Nanobody variants against a fission yeast PWWP domain

The target is the PWWP domain of PWWP domain-containing protein 3 from Schizosaccharomyces pombe.

Target sequence: NGEYVLAKMSSFPWWPARVASQKSIPTEVRERLKRNFRMDNGIFVQFLPSRDYAIISSSNVLPLTVD

Starting nanobody, numbered sequentially along the chain: QLQLQESGPGLVKPSETLSLTCTVSGGSVISEYVLLSWIRQPPGKGLEWIGHIIDGEIKLYNPSLENRVTISVDTSKNQFSLKLSSVTAADTAVYYCARYRGSPGRGSYSEYRGQGTLVTVSS

The predicted pose of the binder on its target:
């Protein structure tokens, strides 16, 4: 599993997520997300606890250090 | 109706430990797909997330506080708690507890937040 982060989407608070590899995301979902994201700096994340996916600009992702 | 209430001392001396408890009523502190959070707002500044408890088990802390902060859950009392050690004047803030459900990826969420409690760090 990937690194824990906080990710920011408009109108939501910074939300916990995990960085997700593209291969771990179902193909249909991955391709839908790519169609809606046109920047080169996208990071795939899985929001927690819901475990749904998004692409987030790297400027809106805050890595967390886990002890 | 689901409500959250912060409790704890409003005045803490420098170098001591700030300790707050959030009591949840009208719903369970532990439930599937629930995010529990502690948040604070220093005077004149924006909200700062302190930490999260995901599904009652995974604990994530703001990196700037991670070596001083502990968040815990007491299911028997339907409460979750914050301890912040080695406090300084910079830790003076209004502290809030919150409970979230939903997902940014699905476009909706619900938030229940306490009314907040001022904690002043002072000699």
């Amino acid at each position: 599993n990937g690194e824990y982060v906080l990710a920011k989407m408009s109108s939501f608070p910074w939300w916990p997520a995990r960085v997700a590899s593209q291969k771990s995301i179902p193909t249909e979902v991955r391709e839908r997300l790519k169609r809606n994201f046109r920047m080169d700096n996208g990071i795939f994340v899985q929001f927690l606890p819901s475990r749904d996916y998004a692409i987030i600009s790297s400027s809106n992702v805050l890595p967390l250090t886990v002890d | 109706q689901l409500q959250l209430q912060e409790s704890g001392p409003g005045l803490v001396k420098p170098s001591e430990t700030l300790s707050l408890t959030c009591t949840v009523s009208g719903g369970s502190v532990i439930s599937e797909y629930v995010l529990l959070s502690w948040i604070r707002q220093p005077p004149g500044k924006g909200l700062e997330w302190i930490g999260h408890i995901i599904d009652g088990e995974i604990k994530l802390y703001n990196p700037s506080l991670e070596n001083r902060v502990t968040i815990s859950v007491d299911t028997s009392k339907n409460q979750f708690s914050l301890k912040l050690s080695s406090v300084t004047a910079a830790d003076t803030a209004v502290y809030y507890c919150a409970r979230y459900r939903g997902s940014p990826g699905r476009g909706s969420y619900s938030e229940y937040r306490g009314q907040g409690t001022l904690v002043t760090v002072s000699s």

All structures and binding outcomes here are computed predictions, not measurements.

Design 1 makes L35Y in CDR1, where Leu35 rests against target Trp15 and Pro16. Taken on its own, L35Y is predicted to favor binding. Tyr35 keeps both contacts and also reaches target Pro49, while binder Tyr33 shifts from that proline to target Ser50. The larger ring probably covers this tryptophan and proline surface more fully. This becomes the working design.

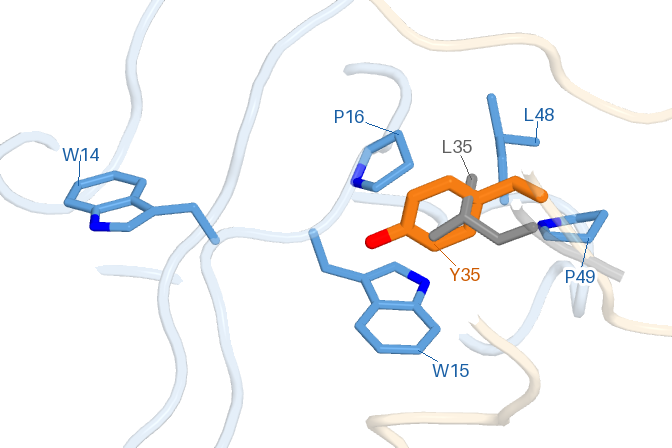
L35Y beside target Trp15, Pro16 and Pro49, with the old side chain gray, the new one orange and target residues blue. In every panel, a dashed line is a polar contact in that particular model; the text follows the consensus of the predictions, so the two can differ.

Design 2 is Y35L/K59T. Tyr35 touches target Trp15, Pro16 and Pro49, and Lys59 in CDR2 shares a backbone hydrogen bond with target Asp67. When the pair is introduced, the modelled complex is weaker. Thr59 keeps the bond and leans on Asp67, but Leu35 falls short of Pro49. Given design 1, losing the ring is the likely cost. Neither mutation is kept.

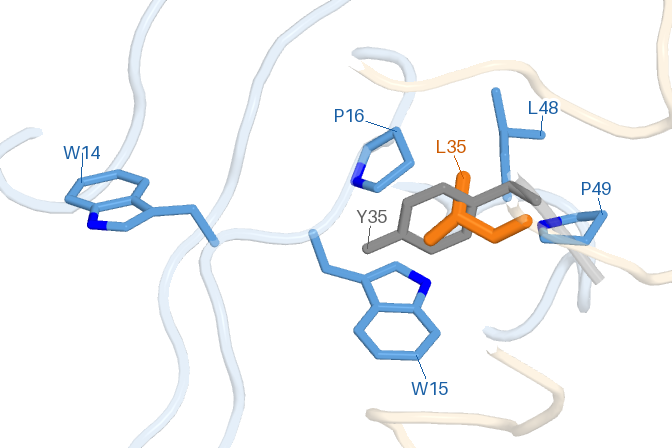
Y35L with target Trp15, Pro16 and Pro49.

Design 3 makes D55I in CDR2, replacing an aspartate that forms a salt bridge with target Arg51. With D55I, the binder is expected to hold the target about as tightly as the working design. Ile55 finds no lasting partner, but binder Glu57 takes over the pairing with Arg51, which may compensate. Asp55 stays.

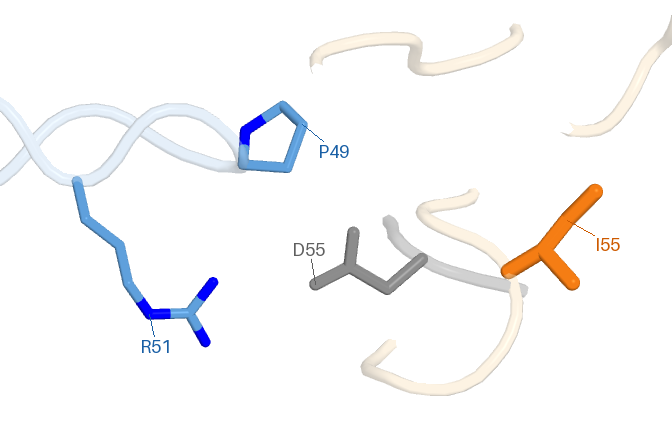
D55I with target Pro49 and Arg51.

Design 4 is S103R/R106K in CDR3. Both original residues hydrogen-bond to target Asp52, Arg106 through its backbone. Assuming the binder acquires both mutations, the complex is predicted to be more stable. Arg103 lies against target Ser50 and forms a salt bridge with Asp52, which Lys106 also contacts. Added positive charge near the carboxylate plausibly helps, though the two contributions cannot be separated. Both join the working design.

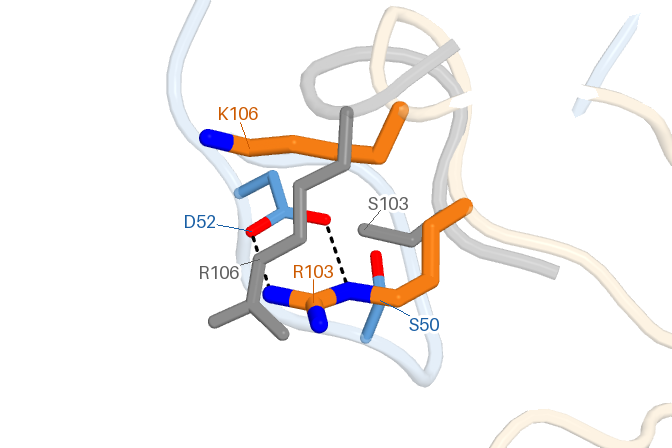
S103R/R106K with target Ser50 and Asp52.

Design 5 makes L60W in CDR2, where Leu60 sits against target Tyr4 and Leu64. By itself, L60W appears to disfavor binding in the model. Trp60 additionally touches target Val5, Pro16, Ala17 and Leu48, but the backbone hydrogen bonds from binder Lys59 and Tyr61 to target Asp67 and Thr65 disappear. The bulky indole may wedge the two backbones apart. Leu60 stays.

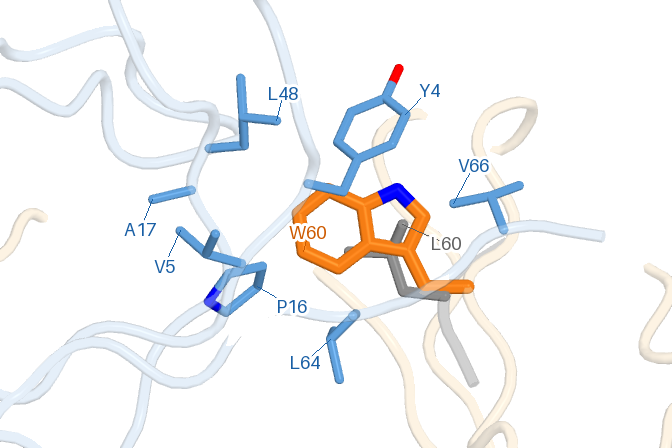
L60W among target Tyr4, Val5, Pro16, Ala17, Leu48 and Leu64.

Design 6 makes K106G, removing the CDR3 side chain that lies against target Asp52. When K106G is introduced, the predicted complex is weaker. Gly106 only grazes Asp52, and binder Arg103 loses its salt bridge there. Glycine removes a charge and may also let the loop move too freely. Lys106 stays.

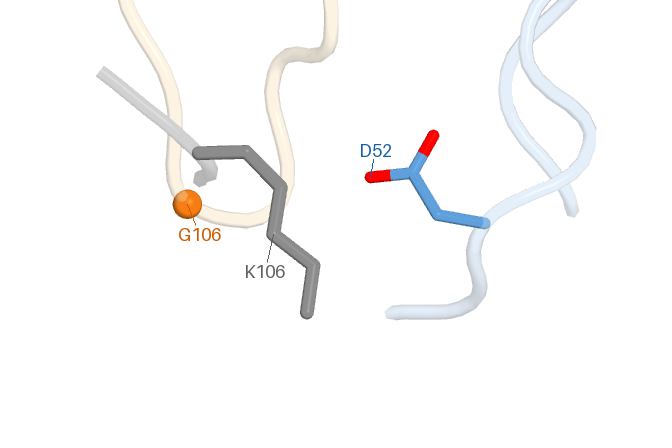
K106G with target Asp52.

Design 7 is Y33V/Y61S. Tyr33 in CDR1 touches target Ser50. Tyr61 in CDR2 pairs its backbone with target Thr65 and both contacts and hydrogen-bonds to target Asp67. On this binder, the pair leaves predicted binding about the same. Val33 hardly reaches the target, but binder Glu32 gains a backbone bond to Ser50, and Ser61 retains both hydrogen bonds. Neither ring seems essential here. The working design is unchanged.

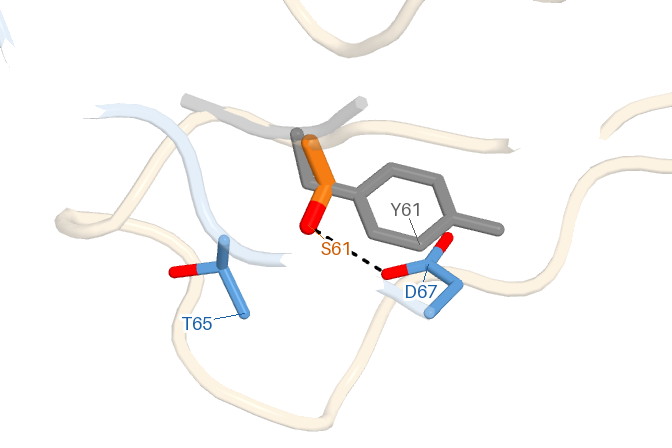
Y61S with target Thr65 and Asp67.

Design 8 is Y35L/S108D. Tyr35 spans target Trp15, Pro16 and Pro49, while Ser108 in CDR3 only brushes target Phe12. If the binder acquires both, the complex is expected to be far less stable. Leu35 loses Pro49, Asp108 remains peripheral, and the CDR2 backbone bonds to target Thr65 and Asp67 break. The leucine probably explains part of the drop; the aspartate's share is unresolved. Both are dropped.

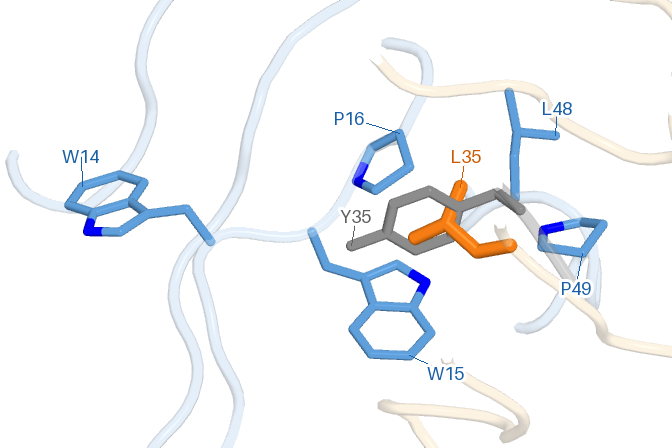
Y35L shown against target Trp15, Pro16 and Pro49.

Design 9 makes Y109W in CDR3, where Tyr109 meets target Phe12, Pro13 and Trp15. Taken alone, Y109W is predicted to be binding-neutral. Trp109 keeps those partners and adds a hydrogen bond to the backbone of target Ser11. However, binder Tyr100 leaves target Trp15 and binder Lys106 leaves target Asp52, so gains and losses may cancel. Tyr109 stays.

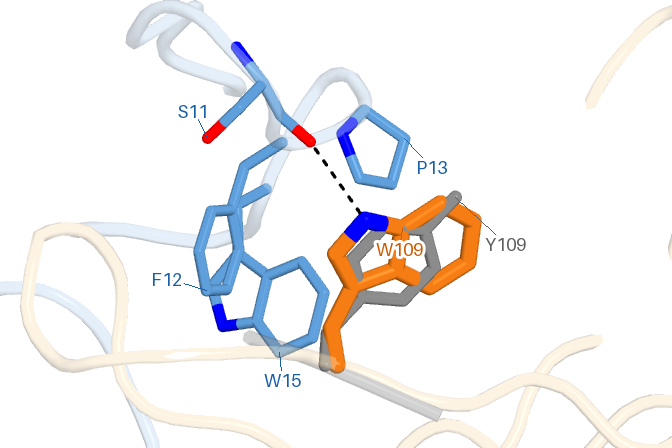
Y109W with target Ser11, Phe12, Pro13 and Trp15.

Design 10 is Y33I/H52K. Tyr33 contacts target Ser50, and His52 in CDR2 is just within reach of target Leu6. When both are introduced, the computed complex is much weaker. Ile33 makes little contact, Lys52 presses against target Leu6 and Pro16, and binder Arg103 and Lys106 lose their interactions with target Asp52. Since valine at binder position 33 is tolerated in design 7, a charge against a nonpolar patch is the likelier cause, though H52K is not tested alone. Neither is kept.

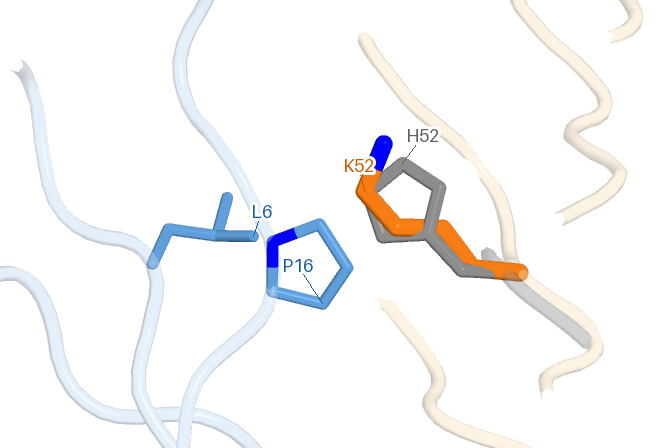
H52K with target Leu6 and Pro16.

Design 11 makes I58D in CDR2, where Ile58 rests on target Tyr4. With I58D, the binder is predicted to hold the target more loosely. Asp58 has no persistent contact, probably because a short, charged side chain prefers water to an aromatic ring. Ile58 stays.

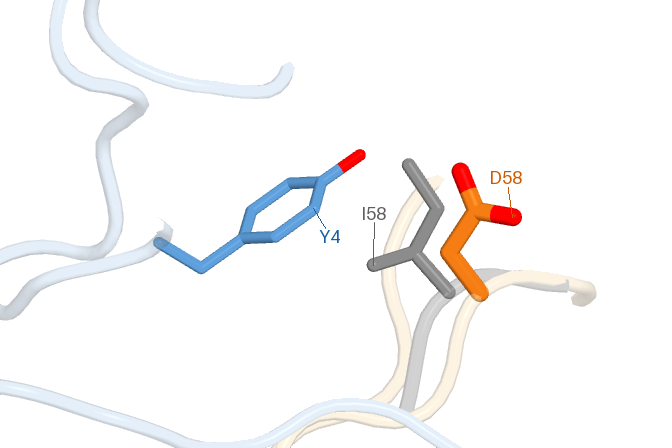
I58D with target Tyr4.

Design 12 makes Y61L, replacing the CDR2 tyrosine that hydrogen-bonds to target Thr65 and Asp67. Assuming the binder takes on Y61L, the modelled complex is about as stable as before. Leu61 keeps the Thr65 backbone bond and still touches Asp67, without bonding to it. As in design 7, the backbone seems to matter more than the side chain. Binder Arg103 also loses its salt bridge, so that loss alone may not explain designs 6 and 10. Tyr61 stays.

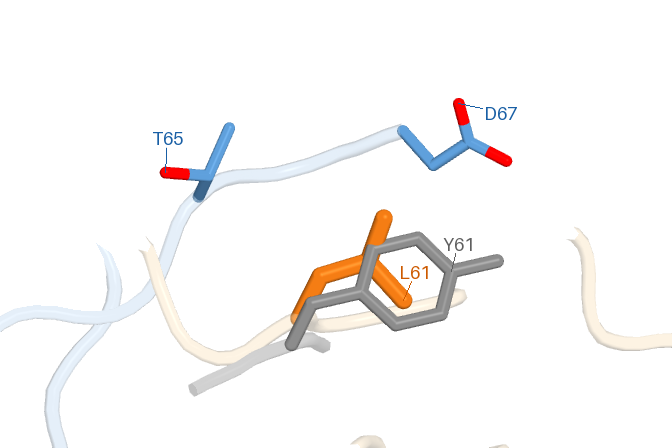
Y61L with target Thr65 and Asp67.

Design 13 makes I58L, again at the CDR2 contact with target Tyr4. On its own, I58L is predicted to favor binding. Leu58 touches the same tyrosine, while binder Tyr61 gains a backbone hydrogen bond to target Thr65 and loses its bond to target Asp67. Leucine's branching may fit better, but the contacts do not clearly explain the gain. The mutation joins the working design.

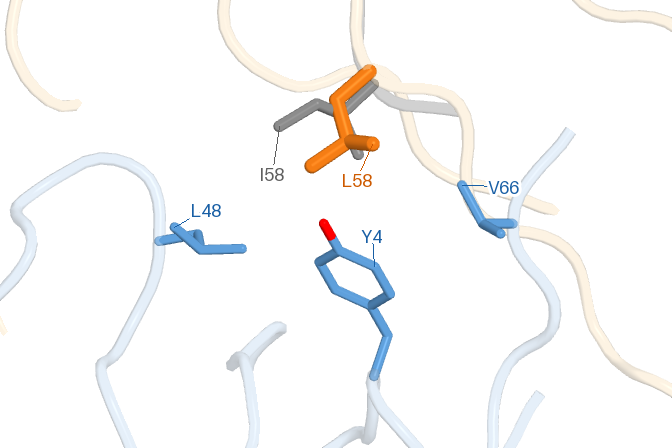
I58L with target Tyr4, Leu48 and Val66.

Design 14 is Y35L/L58I. Tyr35 covers target Trp15, Pro16 and Pro49, and Leu58 meets target Tyr4. When the two are introduced, the predicted complex is far weaker. Ile58 still touches Tyr4, but Leu35 loses Pro49, and binder Lys59 loses its backbone bond to target Asp67. Designs 1 and 13 suggest that both mutations contribute. Neither is kept.

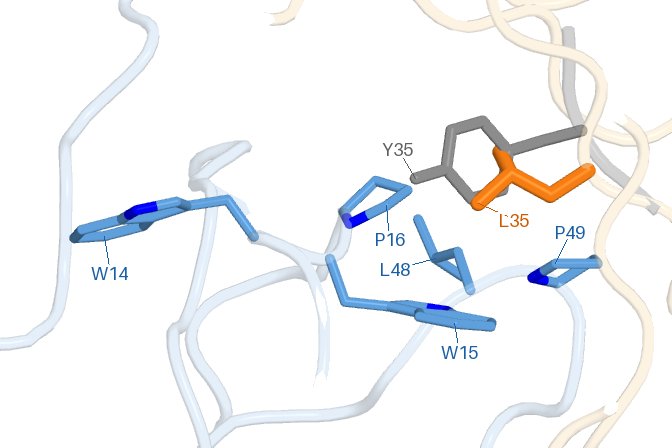
Y35L next to target Trp15, Pro16 and Pro49.

The best overall is design 13, carrying L35Y/I58L/S103R/R106K. It is predicted to bind far better than the start, and its interface is modelled with confidence.

Final sequence: QLQLQESGPGLVKPSETLSLTCTVSGGSVISEYVYLSWIRQPPGKGLEWIGHIIDGELKLYNPSLENRVTISVDTSKNQFSLKLSSVTAADTAVYYCARYRGRPGKGSYSEYRGQGTLVTVSS

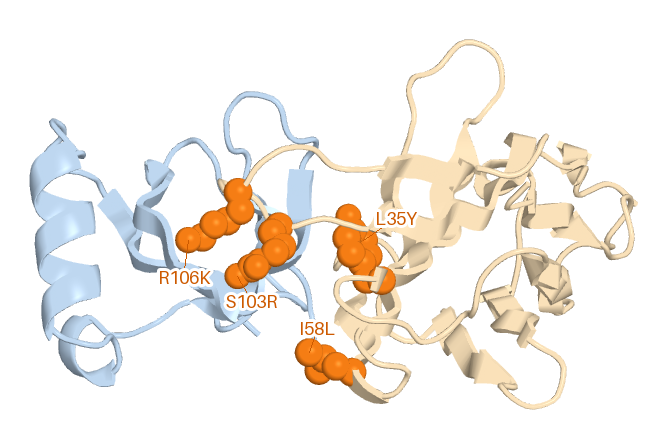
The whole final complex, with the target pale blue, the binder pale orange and side chains that differ from the start as orange spheres.

The predictions favor a binder that covers the target's aromatic and proline surface with rings. Tyrosine at binder position 35 spans target Trp15, Pro16 and Pro49, and either tyrosine or tryptophan serves at 109. Binder Ile54, Tyr100 and Pro104 also line this surface, though none is varied. Against target Tyr4, the predictions favor medium-sized nonpolar side chains, with leucine the best tried at binder positions 58 and 60. Near target Asp52, they favor binder Arg103 with Lys106. The CDR2 backbone should stay paired with target Thr65 and Asp67, while the side chains at binder positions 55 and 61 appear more forgiving.

The predictions argue against leucine at binder position 35, aspartate at 58, tryptophan at 60, glycine at 106 and, less certainly, lysine at 52.